Mutating a minibinder against a protein-tyrosine-phosphatase

The target is a protein-tyrosine-phosphatase from Pseudomonadota: MDRLVYERFGSRGGFVHYVRHSILSWLGVYRKFSRIHPGSFERLVFVCSGNICRSPLAEVYARSLGKQAASCGLNCGDGFPADPRAMAHASQFGLSLEDHRTVNVKDFEFRSSDLIVVMEPAHLTSFQEKVGGNYRLVLAGSFCRRPSPYIHDPYNCCIEFFTHCENKVLEAVRGICG

The starting minibinder: MRRKIILVLITSAILKYAIQAYKDDNDPDNPNPYADYPPPDYPPGYPPDYPKDPNRVTEEDIEFFILVHLRILA

Co-folded model of the target and the binder:
């Protein structure tokens, strides 16, 4: 039982959060973060906590699909490379994260034409606290084939979950770019 | 009806799981046994006062599942 939880959900807390946010999604709590109006933005800005696992992969994949994209992190320092596991995963798709450097949201220049794409419901609150303003926000996981508003931080997780998480990120970007 | 009994059993199981996970997350000798990196390390450049385990089960999670369970019982 525990092995399956860690491989599929990253952690026991990841499983609990997954179930809670799935129920909240069924109740419609995240409806307004699950819609994109065509032509309403010029650039995708992917935001996660560390800007090393989830948002860098999303950025380079969106660019490979012909979109203007950038990424930044809610809690990271500036100038750090992407996670080696994320670099390896990106390489499997012909994508390179070699030149990626982290940028904290406080040092990132947001534009009024940005669509802000976050990975977890908690990032919605954290983004508003740290950045403020009236930006368009969506939850990345809402654009997967089976919508899931919670894409767990894979940093302290096993490689099986890390891979699963990165594939969910790619699926989300595909759904956004469409 | 049988449907209500099944829902009560499911939500009770989820609540029990969440409570146990909450207890384990607050035990410093019980890190993620399958992590590739030693917990509770954060990625480089995180602030020193960042929460030690940001993915842990919270009291808000527990309260949520208690409310769901009580609603099904009603």
């Amino acid at each position: 039982m525990d092995r399956l939880v860690y491989e599929r959900f990253g952690s026991r807390g990841g499983f609990v959060h997954y179930v809670r946010h799935s129920i909240l999604s069924w109740l419609g709590v995240y409806r307004k973060f699950s819609r994109i109006h065509p032509g309403s933005f010029e650039r995708l800005v992917f935001v996660c906590s560390g800007n090393i696992c989830r948002s860098p992969l999303a950025e380079v994949y969106a660019r490979s699909l012909g979109k203007q994209a950038a990424s930044c992190g809610l809690n990271c320092g500036d100038g750090f490379p992407a996670d080696p596991r994320a670099m390896a995963h990106a390489s499997q798709f012909g994508l390179s994260l070699e030149d990626h450097r982290t940028v904290n949201v406080k040092d990132f220049e947001f534009r009024s034409s940005d669509l802000i794409v976050v990975m977890e419901p908690a990032h919605l609150t954290s983004f508003q606290e740290k950045v403020g303003g009236n930006y368009r926000l969506v939850l990345a996981g809402s654009f997967c084939r089976r919508p899931s508003p919670y894409i767990h931080d894979p940093y302290n997780c096993c490689i099986e979950f890390f891979t699963h998480c990165e594939n969910k990120v790619l699926e989300a970007v595909r759904g956004i770019c469409g | 009806m049988r449907r209500k009994i099944i829902l009560v059993l499911i939500t009770s199981a989820i609540l029990k799981y969440a409570i146990q996970a909450y207890k384990d997350d607050n035990d410093p000798d019980n890190p993620n046994p399958y992590a590739d990196y030693p917990p509770p390390d954060y990625p480089p450049g995180y602030p020193p006062d960042y929460p030690k385990d940001p993915n842990r089960v919270t009291e808000e999670d527990i309260e949520f599942f208690i409310l769901v369970h009580l609603r099904i019982l009603a």

Every structure and binding outcome here is a computed prediction, with nothing measured.

1. Q: In the starting binder, our first incumbent, A35 has no stable contact, while Y50 rests against target N75 and hydrogen-bonds to it. Is the A35L/Y50E mutant an improvement? A: Yes, a predicted improvement, and it becomes the incumbent. L35 stays free and E50 only grazes N75. Binder Y46 loses its hydrogen bond to target S49, but binder N55 gains bonds to target S11 and the N156 backbone. The benefit may come from the loop resettling.

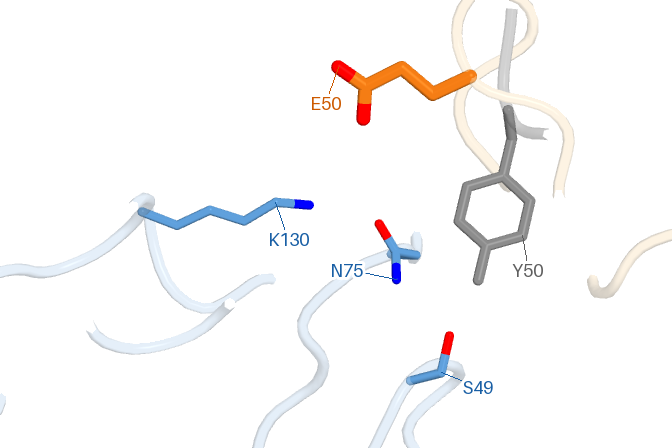
Y50E, with the old side chain gray, the new one orange, and target S49, N75 and K130 blue. These views use one predicted model apiece and draw its polar contacts as dashes; the text goes by what most predictions agree on, which may be fewer bonds.

2. Q: Binder I14 brushes target V19, loop residue N55 hydrogen-bonds to target S11, G13, H152 and N156, and the neighboring R56 backbone bonds to target H17. Would I14W/N55M/R56N be a stronger or a weaker candidate? A: Weaker, the prediction suggests. W14 lies against target F15, V16 and V19, but M55 and N56 disengage. The lost hydrogen bonds probably outweigh the added packing.

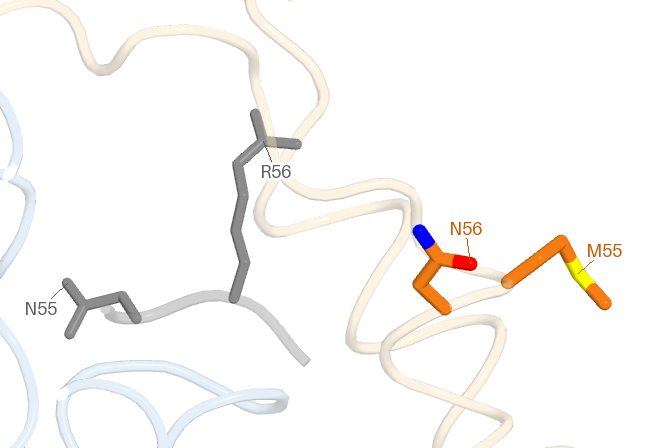
N55M and R56N, with the old binder laid onto the new pose.

3. Q: Y17, in the binder's first helix, sits against target R12, F15 and V16, while loop P44 skims target F80. Verdict on Y17Q/P44F? A: Strongly detrimental, as modelled. Q17 hardly reaches R12, and F44 finds no lasting partner. Removing an aromatic ring from a largely hydrophobic patch is the likely cause, though P44F may contribute.

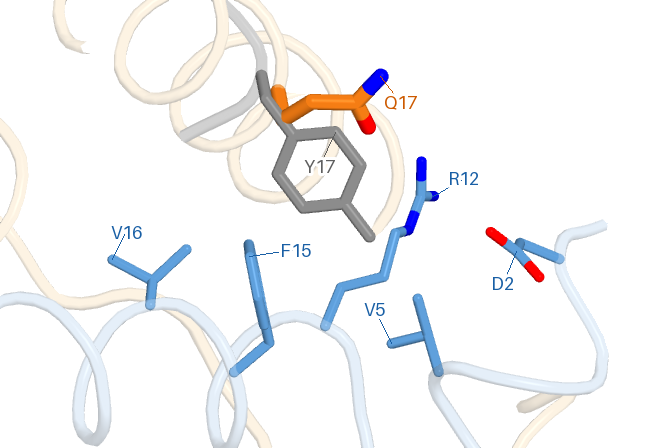
Y17Q, with target R12, F15 and V16.

4. Q: Binder D25 forms a salt bridge with target R12, binder D36 is free, and E50 grazes target N75. Does D25N/D36E/E50D reduce affinity? A: No, predicted affinity seems steady, and the incumbent stays. N25 gives up the bridge and E36 remains free. D50 hydrogen-bonds to target S49 but lies near the like charge of target D153. These effects may cancel, or each may be small.

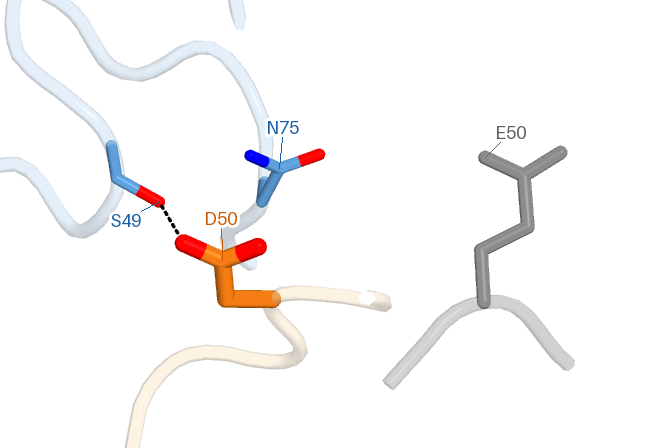
E50D, with target S49 and N75 and the old binder overlaid on the new pose.

5. Q: Binder Y37 leans on target C158. D61, in the second helix, touches target V16, hydrogen-bonds to H17 and pairs with R20. Is Y37D/D61E an improvement over the incumbent? A: No, it is computed to be on par, and is not kept. D37 loses its contact, but E61 retains the same partners, suggesting that either acid can serve beside R20.

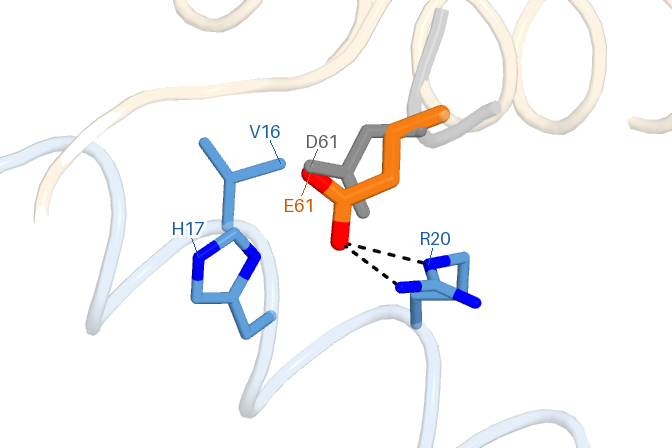
D61E, with target V16, H17 and R20.

6. Q: Binder V57, in the loop, covers target V16, and F64, in the second helix, lies across target R20, I23 and L24. Would V57Q/F64Q be stronger or weaker? A: Far weaker, by prediction. The mutant has no reliable placement on the target, so its contacts cannot be read. Polar amides presumably suit this hydrophobic surface poorly, but the two effects cannot be separated.

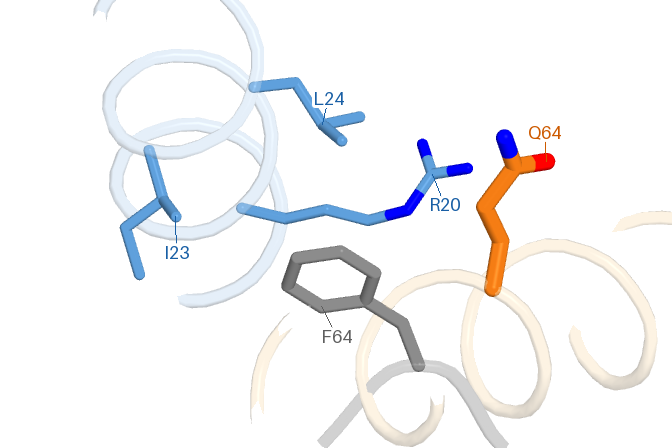
F64Q, with target R20, I23 and L24.

7. Q: Binder I14 grazes target V19, Y46 lightly touches target S49 and N75, and V57 rests on target V16. Verdict on I14K/Y46N/V57D? A: Predicted to be severely detrimental. No trustworthy bound arrangement emerges. Placing charges beside the target's valines is plausibly costly, and losing the Y46 ring may add to it.

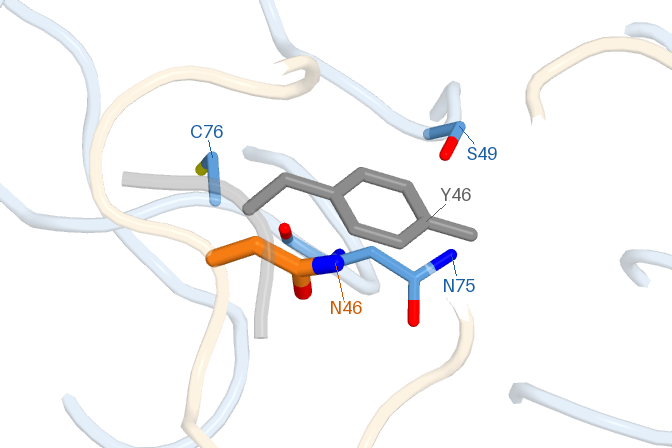
Y46N, with target S49, N75 and C76.

8. Q: Binder Y17 meets target R12, F15 and V16, and F64 meets target R20, I23 and L24. Does Y17I/F64I reduce affinity? A: Yes, computed affinity falls sharply. I17 only skims F15, and I64 keeps R20 alone. Hydrophobicity by itself seems insufficient, since short, branched isoleucine cannot span the surface that a ring covers.

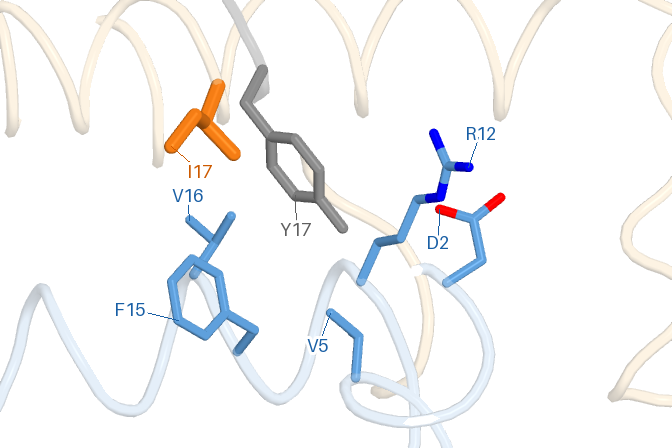
Y17I, with target R12, F15 and V16.

9. Q: Binder D41 is free, Y46 brushes target S49 and N75, and D61 holds target V16, H17 and R20. Is D41L/Y46L/D61A an improvement? A: No, it is a large predicted step backward. The binder cannot be placed with confidence. Alanine can supply neither the hydrogen bond to H17 nor the salt bridge to R20, a likely cost, although the leucines may share the blame.

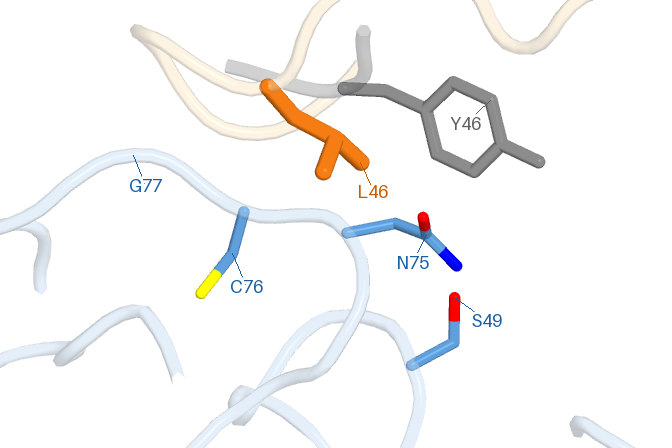
Y46L, with target S49, N75, C76 and G77.

10. Q: Binder L15, in the first helix, and loop residues P43 and P51 all lack stable contacts. Would L15I/P43H/P51A be stronger or weaker? A: Stronger, the prediction suggests, and it becomes the incumbent. I15 and A51 remain free. H43 nestles against target I52 and Y155, hydrogen-bonding to the target's P81 backbone and, through its own backbone, to Y155. Binder Y46 regains its hold on target S49 and G50. A better-seated loop may explain the gain, though no single mutation can claim it.

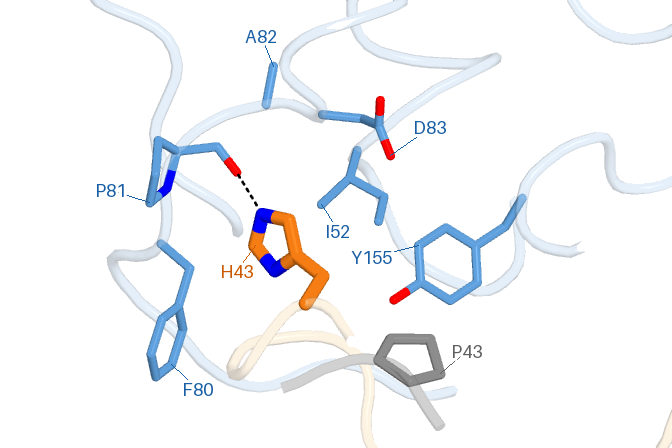
P43H, with target I52, P81 and Y155 and the old binder overlaid on the new pose.

11. Q: Binder Y42 grazes target Y155, P54 rests on target D153, and the P54 and R56 backbones bond to target H17. Verdict on Y42P/P54A/R56Y? A: Neutral, as modelled, so the incumbent stands. P42 still grazes Y155, A54 makes only glancing contacts, and binder A51 now reaches Y155. Y56 keeps the bond to H17, probably because a backbone bond asks little of the side chain.

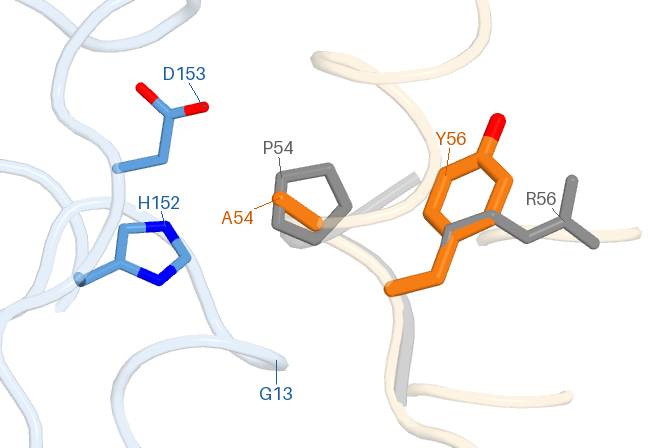
P54A and R56Y, with target G13, H152 and D153.

12. Q: Binder A21, in the first helix, sits against target R12, and F64 spans target R20, I23 and L24. Does A21D/F64Y reduce affinity? A: Yes, predicted affinity drops steeply. Both new residues keep those partners, so their contacts alone do not explain it. However, binder Y17 and A18 slip off target V16. A larger, charged residue at 21 may displace the helix, or the hydroxyl at 64 may fit poorly among nonpolar neighbors.

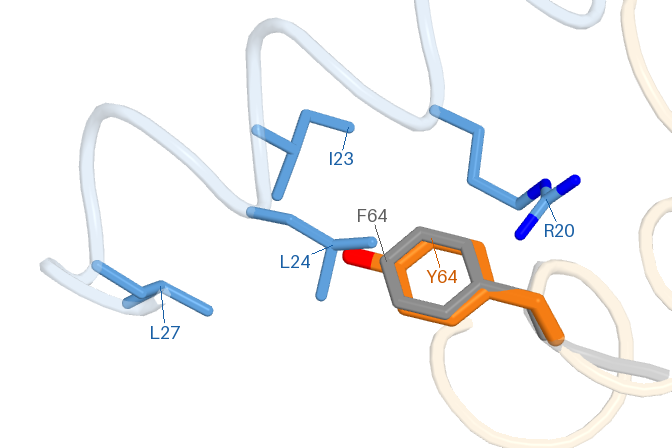
F64Y, with target R20, I23, L24 and L27.

13. Q: Binder Y46 now hydrogen-bonds to target S49 and D153 and fits among G50, I52, N75 and Y155. Binder E60 brushes target R20, and F64 covers target R20, I23 and L24. Is Y46W/E60R/F64L an improvement? A: No, it is a computed step backward. The binder shifts, W46 makes only light contact, R60 is free, and L64 retains just R20. Tryptophan may be too bulky for its niche, and leucine too small for its patch.

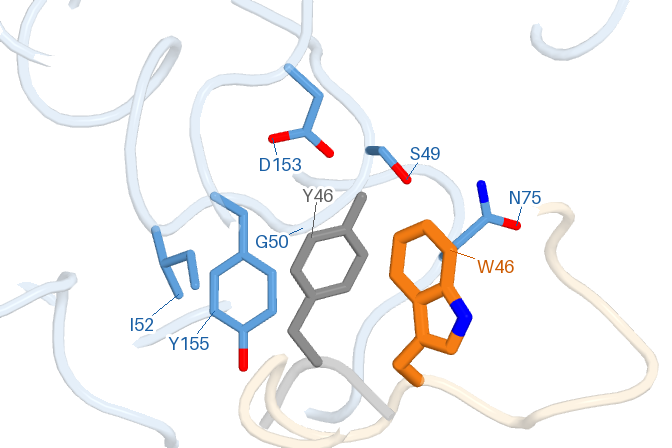
Y46W, with target S49, N75, D153 and Y155.

14. Q: Binder V8, in the first helix, and loop residues N30 and D36 have no lasting target partners. Would V8A/N30Y/D36I be stronger or weaker? A: Neither; it is predicted to be equivalent, and is not carried forward. A8 stays free, Y30 grazes target R12, and I36 grazes target N156. These positions are probably too peripheral to matter much.

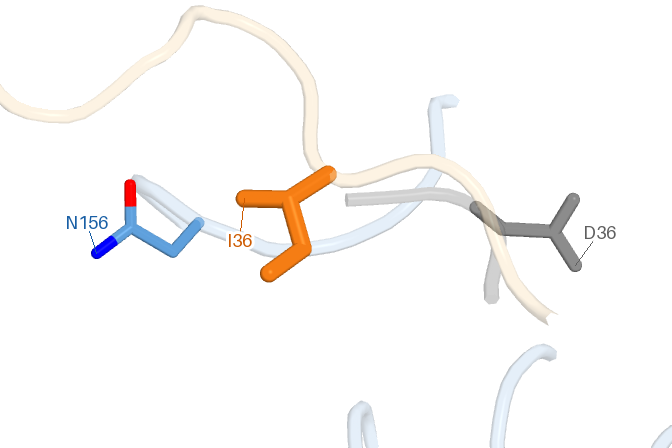
D36I, with target N156 and the old binder overlaid on the new pose.

15. Q: Binder N26 is free, H43 engages target I52, P81 and Y155, and P44 leans on target F80. Verdict on N26K/H43P/P44G? A: Neutral in the prediction, leaving the incumbent in place. K26 is free, P43 takes over F80, and G44 makes only faint contacts. Hydrogen bonds from this stretch are lost, but binder Y34 gains target D2 and R3, and binder L35 gains target C157. That packing may compensate, so H43 appears replaceable.

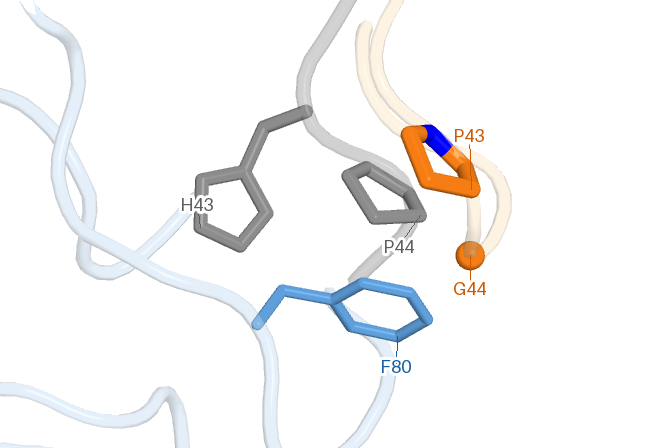
H43P and P44G, with target F80 and the old binder overlaid on the new pose.

16. Q: Binder D24 forms a salt bridge with target R12, V57 touches target V16, and F64 covers target R20, I23 and L24. Does D24P/V57L/F64Q reduce affinity? A: Yes, expected affinity decreases greatly. No dependable complex emerges. Proline removes the charge and may distort the first helix, while glutamine again removes the ring at 64. Whether L57 alone would be tolerated is unknown.

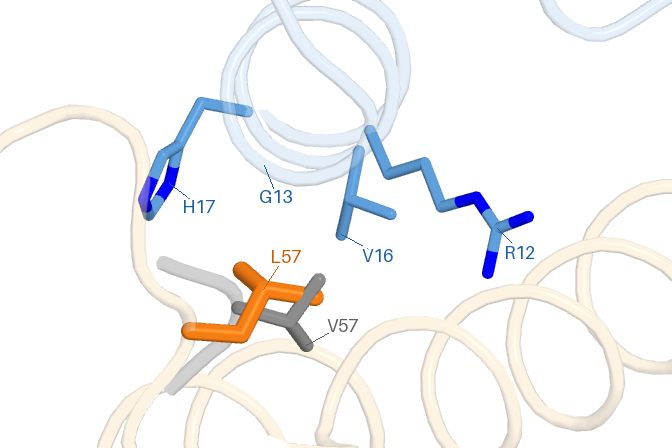
V57L, with target R12, G13, V16 and H17.

17. Q: The binder's R56 backbone bonds to target H17, and V57 sits on target V16. Is R56H/V57Q an improvement over the incumbent? A: No, it is a modelled step backward. The binder shifts, H56 disengages, and Q57 instead hydrogen-bonds to target H21 and E120 and touches A122. The backbone bonds to H17 disappear. Since position 56 has already accepted tyrosine, losing the nonpolar valine is the likelier cause.

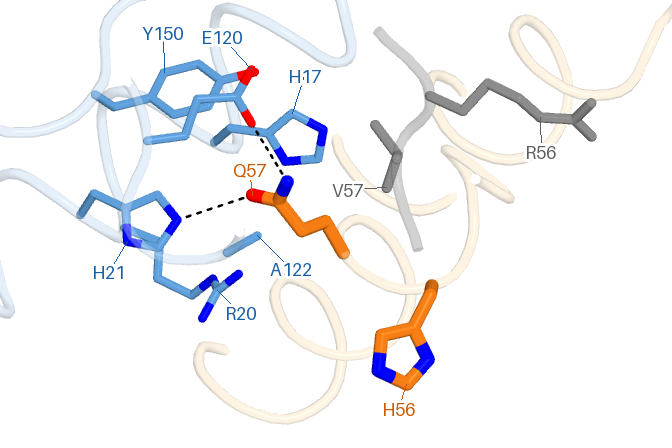
V57Q and R56H, with target H17, H21, E120 and A122 and the old binder overlaid on the new pose.

The best design overall is mutant 10, which carries L15I, A35L, P43H, Y50E and P51A. It has a confidently modelled interface and is predicted to bind better than the start.

Its sequence: MRRKIILVLITSAIIKYAIQAYKDDNDPDNPNPYLDYPPPDYHPGYPPDEAKDPNRVTEEDIEFFILVHLRILA

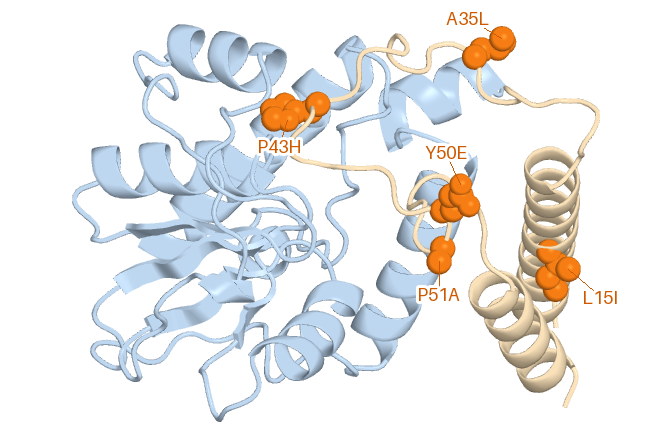
The final complex, with the target pale blue, the binder pale orange, and side chains that differ from the start as orange spheres.

What does this target want from a binder? The predictions favor nonpolar cover for the target helix running from R12 to L24: on the binder, tyrosine at 17, valine at 57 and phenylalanine at 64, supported by small A18 and A21 and by F65, though 18 and 65 go untested. They also favor an acid, D or E, at binder position 61, facing target H17 and R20. In the binder's loop, they favor asparagine at 55 for its hydrogen bonds and tyrosine at 46 beside target S49 and D153, while position 43 can accept histidine or proline.

They disfavor polar or charged replacements at binder position 57, smaller or more polar ones at 64, and the loss of the ring at 17 or the acid at 61. Because the mutations come in groups, each of these preferences is an inference from combined changes.